The target is a T9SS type A sorting domain-containing protein from Flavobacterium.

Target sequence: HPEYVGIIWNSFLSNDSFELENTISIYPNPTINNEVYVSTATELKSIVLYNINGQIIQEIKNPSKVNDVYKVSDLPKGFYLMQLATENASTTKKIIVN

Starting minibinder: SPEKFTMKEIEEMMDYVFDAQLGKVKVSKEEYKEMYDKAAERYKNYKGDNKDLVKMGLDPLKKIINQ

Every structure and binding outcome here is computed, not measured.

The starting binder is the first template, meaning the best design so far. Its I10, in helix 1, rests against target F79. How does I10Y alter predicted recognition of the target? Recognition is essentially unchanged, so the template stays. Y10 also meets F79, while binder contacts are gained and lost elsewhere, and the ring brings no apparent net benefit.

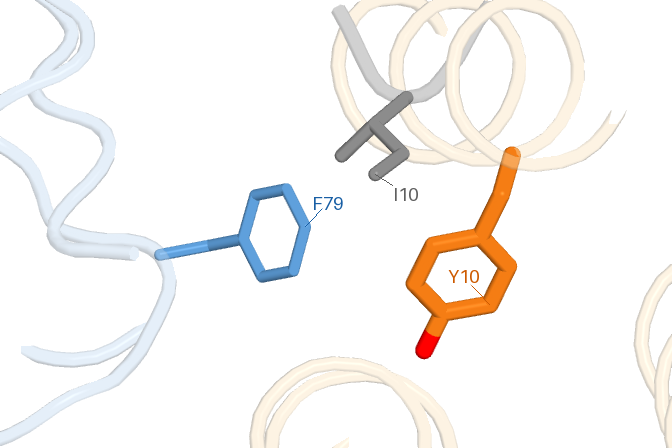
I10Y beside target F79, with the old side chain gray, the new one orange and target residues blue, as in all the close-ups. In every panel, a dashed line is a polar contact in that particular model; the discussion ignores those that don't recur across predictions.

Binder D15, in helix 1, forms a salt bridge with target K94. Would you expect D15N to destabilise the complex? No, predicted stability is about the same, and D15 is kept. N15 hydrogen-bonds to K94 and lies against it, so a neutral polar partner seems sufficient.

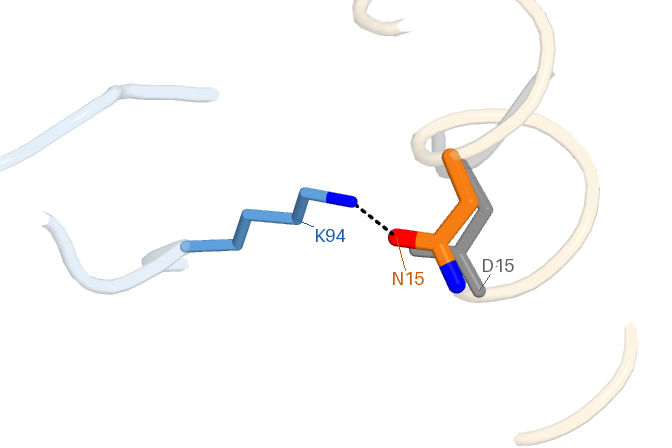
D15N beside target K94.

Binder F18, in helix 1, touches target I52, F79, Y80 and L81. True or false: F18L is predicted to bind less well than the template. True, and the swap is dropped. No reliable pose emerges. Leucine is hydrophobic too, but probably cannot cover this patch as a broad, flat ring does.

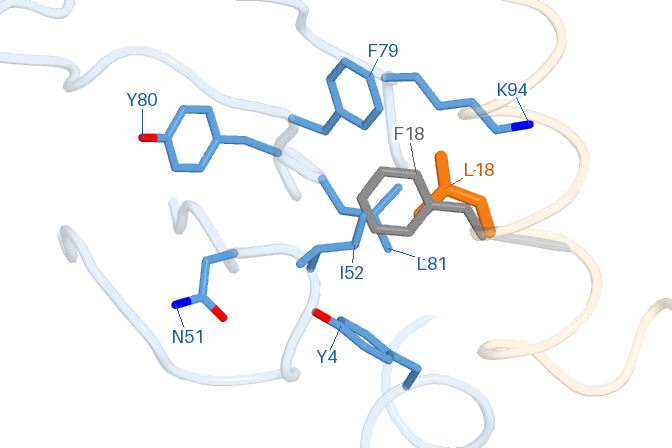
F18L overlaid on the template's pose, among target residues including I52, F79, Y80 and L81.

Binder I10 touches target F79, while K47, in a binder loop, has no lasting target contact. Is I10L+K47E worth synthesizing for tighter binding? Likely yes: predicted binding improves, and this becomes the template. L10 still meets F79, E47 stays clear of the target, and binder L53 loses target I96. These contacts do not explain the gain, and neither swap can be credited alone.

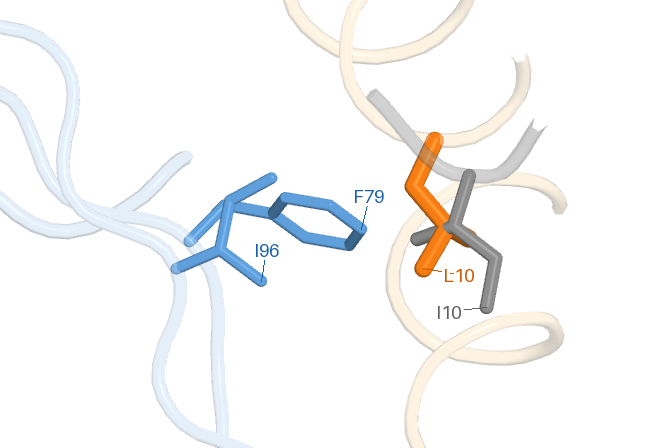
I10L with target F79 and I96.

Binder G57, in helix 3, only grazes target F79. Is a colleague right that G57L should bind more poorly than the template? No, it is predicted to bind far more strongly and becomes the template. L57 packs against target I52 and F79, while binder F18 gains target K94 and binder L22 gains target L81. Leucine probably fills a hydrophobic gap, and it also suits a helix better than glycine.

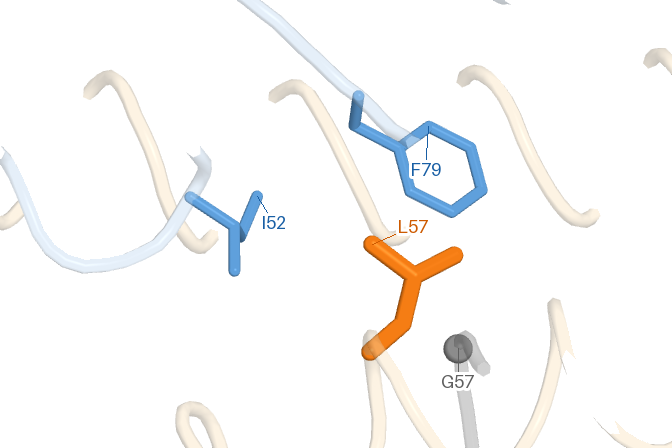
G57L with target I52 and F79.

Binder V17, in helix 1, contacts target I52, and P60, in helix 3, brushes target I52 and N53. What does V17L+P60I do to predicted recognition? It worsens, so both swaps are discarded. Both new side chains touch I52, but binder M56 loses target F79. Extra bulk on two sides of I52 may crowd the fit.

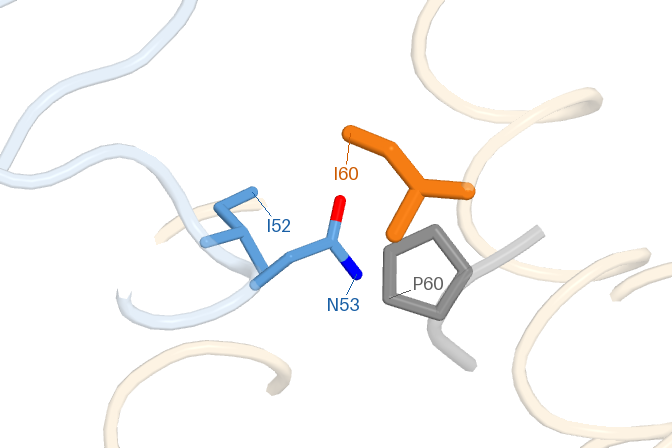
P60I with target I52 and N53.

Binder Q21, in helix 1, hydrogen-bonds to the backbone of target I52. Should Q21K destabilise the complex? No, modelled stability is similar, and the template stands. K21 gives up that bond and lies against target Y4, I52 and N53, where its long hydrocarbon stem may compensate.

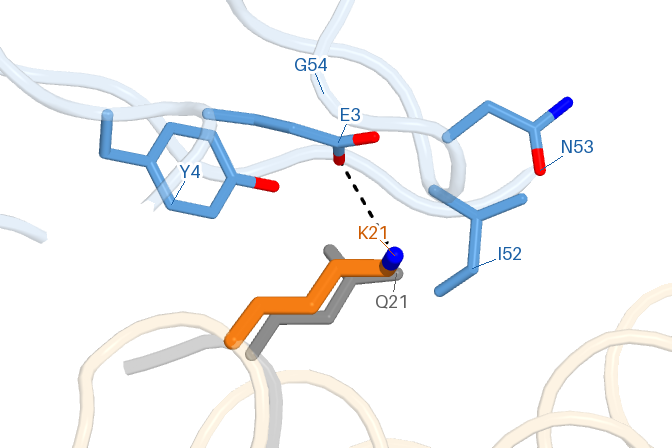
Q21K near target Y4, I52 and N53.

Binder P60 makes only glancing contact with target I52 and N53. True or false: P60L alone lowers predicted binding. True, so proline stays. L60 packs against I52, but the pose shifts. Binder L22 gains target W9, while binder V17 and Q21 lose their contacts with I52. Leucine seems too large to fit without displacing the binder.

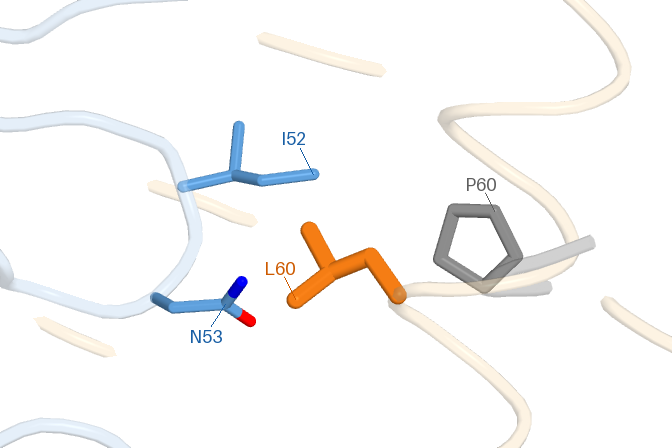
P60L with target I52 and N53.

Binder M7, in helix 1, touches target P30 and I96, and binder L57 touches target I52 and F79. Is M7F+L57A worth making for tighter binding? No, it is predicted to bind far worse and is set aside. F7 adds target N29, but A57 no longer reaches I52, and the salt bridge from binder D19 to target K94 disappears. Given the effect of G57L, shrinking position 57 is a plausible cause, though M7F may contribute.

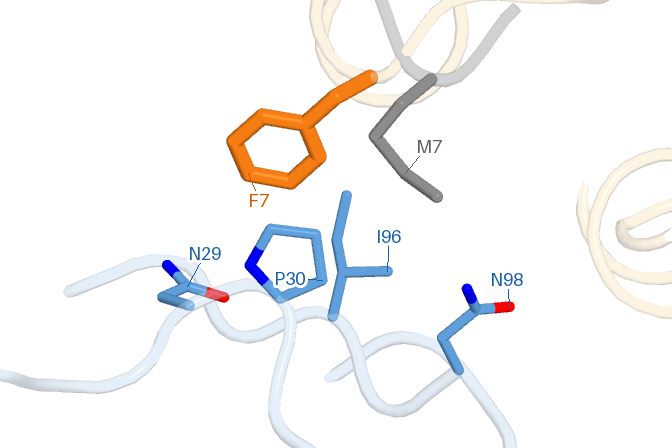
M7F with target N29, P30, I96 and N98.

In helix 1, binder Q21 bonds to the target I52 backbone and L22 rests on target L81. A colleague expects Q21T+L22A to bind more poorly; do the predictions agree? They do, and the template is retained. T21 keeps the bond and touches target N53, but A22 loses L81. The pose shifts, and binder F18 and D19 leave target K94. The shorter side chains may give this end of the helix too little support.

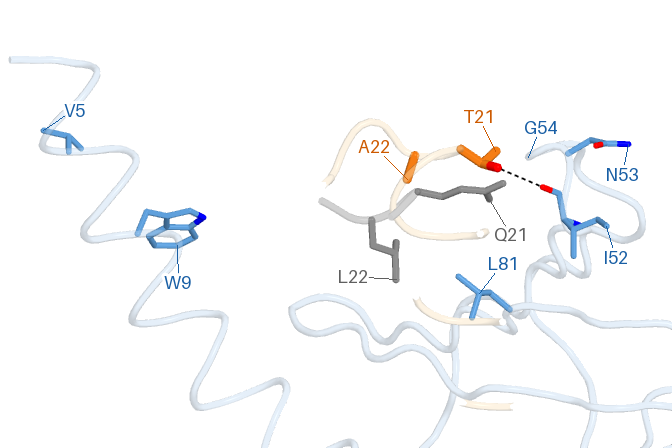
Q21T+L22A near target I52, N53 and L81.

Binder L22 contacts target L81, and binder L53, in helix 3, contacts target K77, F79 and N98. How does L22R+L53I affect predicted recognition? It becomes much worse, and neither swap is kept. Both residues retain their partners, but helix 1 contacts rearrange, including loss of the bridge from binder D19 to target K94. A charge beside hydrophobic L81 or isoleucine's branching near the backbone could be responsible.

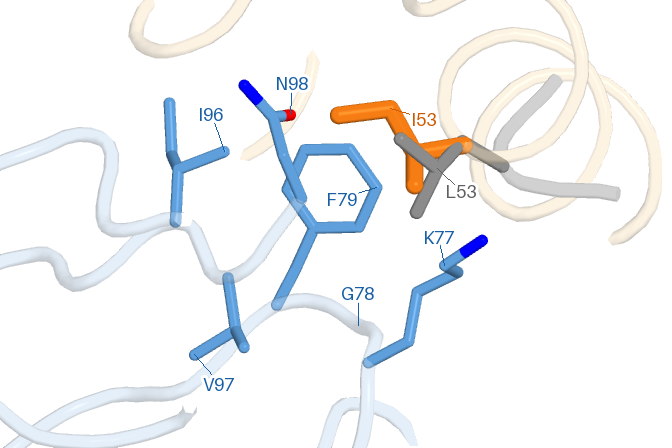
L53I among target residues including K77, F79 and N98.

Binder K24 sits in a loop with no persistent target contact. Would you expect K24E to destabilise the complex? No, computed stability hardly changes, and the template stays. E24 makes no lasting contact either, which probably explains why reversing the charge matters so little.

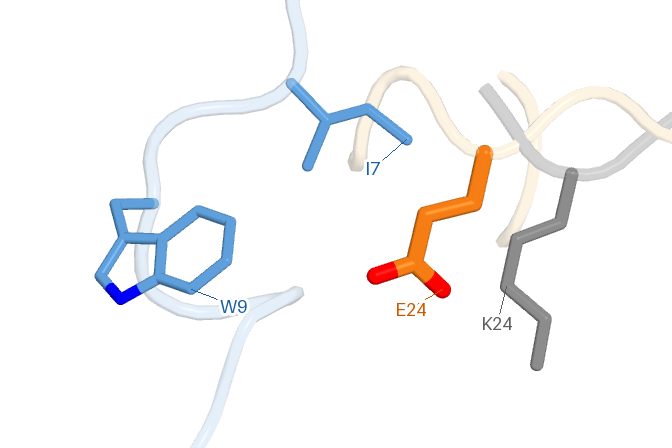
K24E with target I7 and W9.

In helix 1, binder L10 skims target F79 and E11 lies against target I96. True or false: L10F+E11K is predicted to bind less well than the template. True, by a wide margin, and it is dropped. The model finds no dependable pose. Tyrosine was tolerated at position 10 in the starting binder, so suspicion leans toward placing a positive charge near target K94, but neither swap is tested alone.

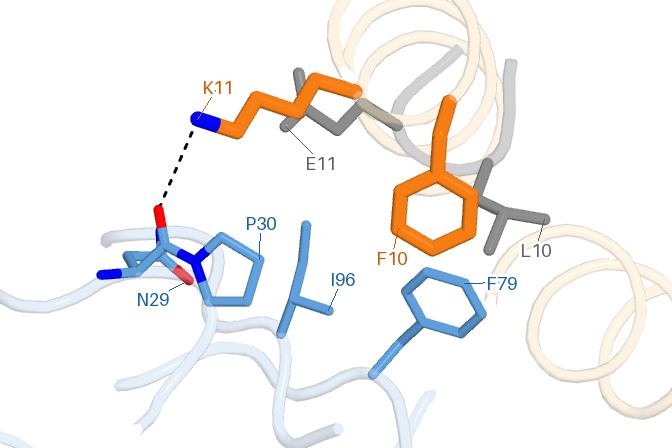
L10F+E11K with target N29, P30, F79 and I96.

Binder Q21 bonds to the target I52 backbone, and binder P60 lightly touches target I52 and N53. Does Q21M+P60A merit synthesis if tighter binding is the goal? Likely yes: predicted binding is stronger, and it becomes the template. M21 trades the hydrogen bond for packing on target L81, A60 sits against I52, and binder K63 gains a hydrogen bond to N53. Methionine may extend the hydrophobic contact while alanine relaxes helix 3 without adding bulk, though their shares are unknown.

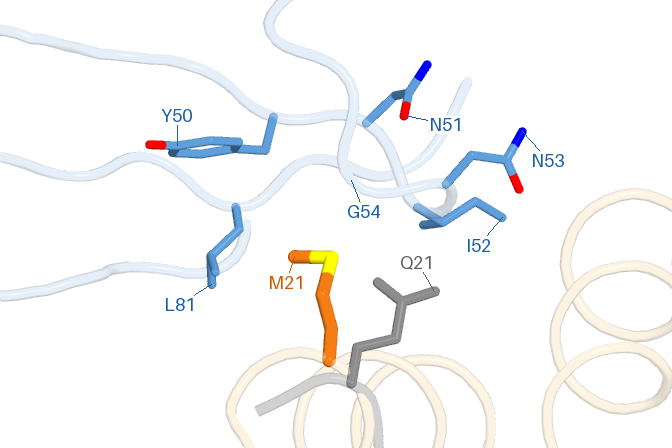
Q21M among target residues including I52, N53 and L81.

Binder M14, in helix 1, packs against target F79, K94 and I96, while binder D52, in helix 3, grazes target K77. Is a colleague right to expect poorer binding from M14D+D52W? Yes, predicted binding is far poorer, and the pair is discarded. No trustworthy pose results. Burying aspartate's charge against F79 and I96 is probably costly, although the bulky tryptophan may also interfere.

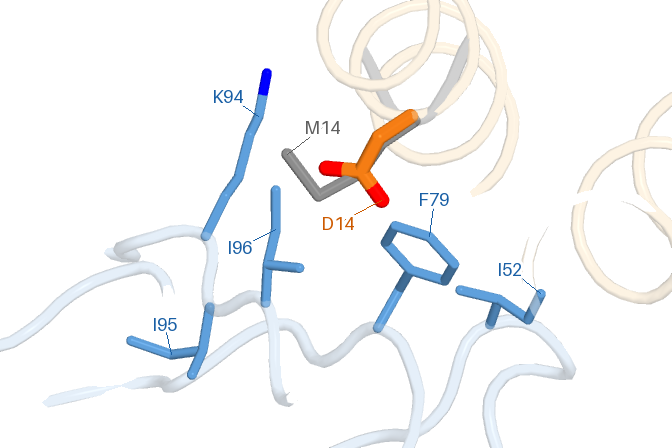
M14D overlaid on the template's pose, near target F79, K94 and I96.

Binder E11 contacts target I96, and binder M21 contacts target L81. How does E11L+M21F change predicted recognition? It worsens sharply, so the template stands. L11 still touches I96, and F21 reaches target Y50 and G54 as well as L81. The contacts do not explain the decline, though a rigid ring may fit less comfortably than flexible methionine.

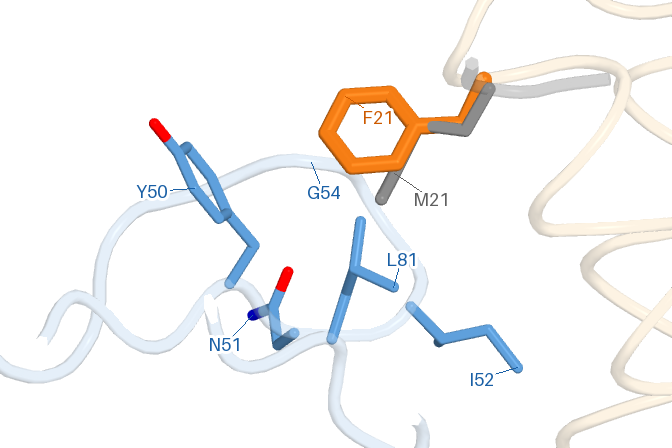
M21F near target Y50, G54 and L81.

Binder M14 spans target F79, K94 and I96, and binder D52 just reaches target K77. Should M14V+D52E destabilise the complex? Yes, it is predicted to be less stable and is not kept. E52 forms a salt bridge with K77, but V14 touches target I52 and F79, giving up K94 and I96. Binder K63 also loses its bond to target N53. The new bridge may not make up for valine's shorter reach.

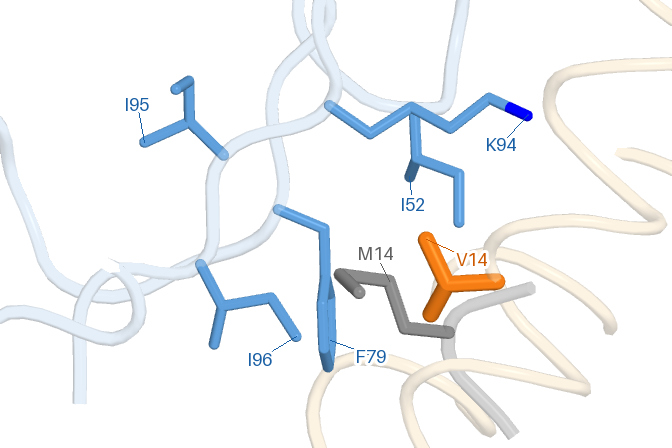
M14V with target residues including I52, F79, K94 and I96.

Binder F18 covers target I52, F79, Y80, L81 and K94, and binder L53 meets target K77, F79 and N98. True or false: F18Y+L53V has weaker predicted binding than the template. True, much weaker, and both swaps are dropped. Y18 hydrogen-bonds to the backbones of I52 and F79 but loses Y80 and K94, while V53 trades its partners for target I96. Accommodating the hydroxyl may displace the ring, and valine may be too short for its site.

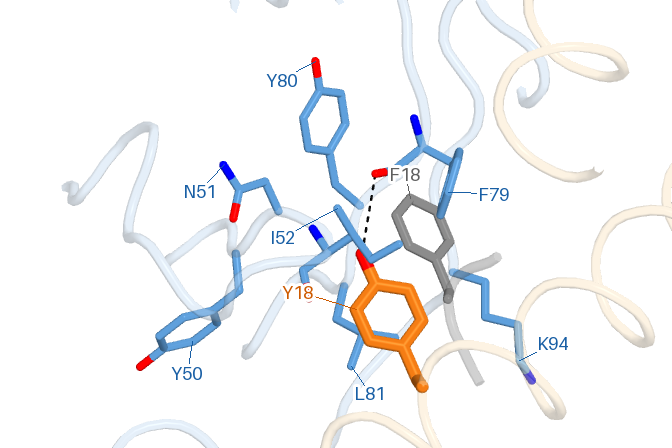
F18Y among target residues including I52, F79, Y80 and L81.

Binder M21 rests on target L81, and binder L53 on target K77, F79 and N98. Is M21E+L53Y worth synthesizing for tighter binding? No, it is predicted to bind far worse, and the template is kept. No convincing pose is found. A charge against L81, an oversized ring at position 53, or both could be the cause.

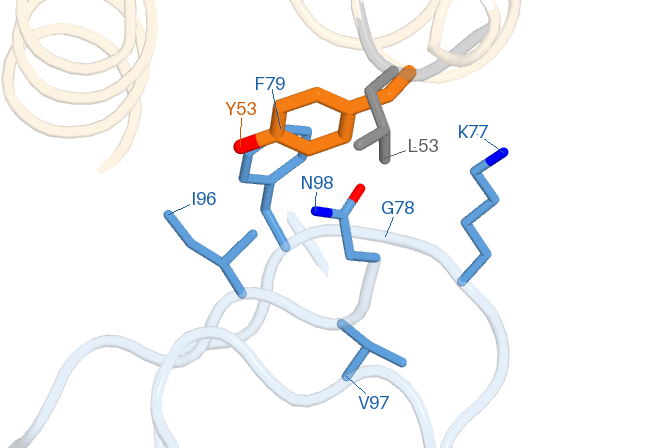
L53Y overlaid on the template's pose, near target K77, F79 and N98.

The best design overall carries I10L+Q21M+K47E+G57L+P60A. It has a confidently modelled interface and is predicted to bind far better than the starting binder.

Final sequence: SPEKFTMKELEEMMDYVFDAMLGKVKVSKEEYKEMYDKAAERYKNYEGDNKDLVKMLLDALKKIINQ

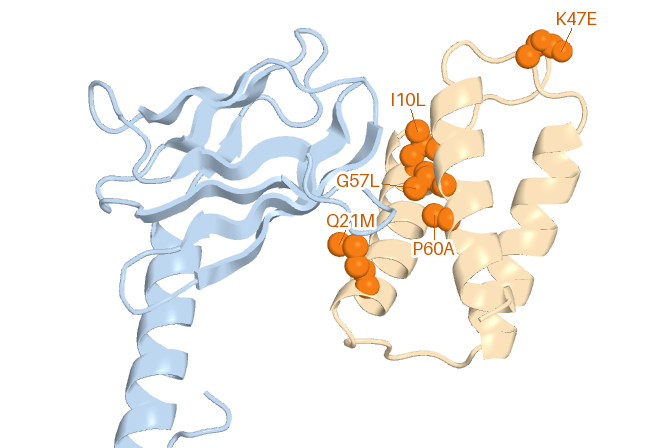
The final complex, with the target pale blue, the binder pale orange and side chains that differ from the start as orange spheres.

The predictions favor a binder that covers the target's hydrophobic surface of I52, F79, L81 and I96 with closely fitted nonpolar side chains on helices 1 and 3. The clearest preferences, each from a single swap, are for phenylalanine over leucine at binder position 18 and leucine over glycine at 57. Paired swaps give less certain support to long, flexible methionines at binder positions 14 and 21, leucines at 22 and 53, and a small alanine at 60. Around this core, binder D15 and D19 pair with target K94 and binder K63 bonds to target N53, though a neutral amide at 15 appears adequate.

The predictions argue against bulk at binder position 60 and, more tentatively, against charges within the hydrophobic patch, shorter side chains at 14, 22 or 57, and replacing E11 or L53. They favor filling gaps while preserving the pose, since extra contacts or hydrogen bonds alone do not ensure better modelled binding.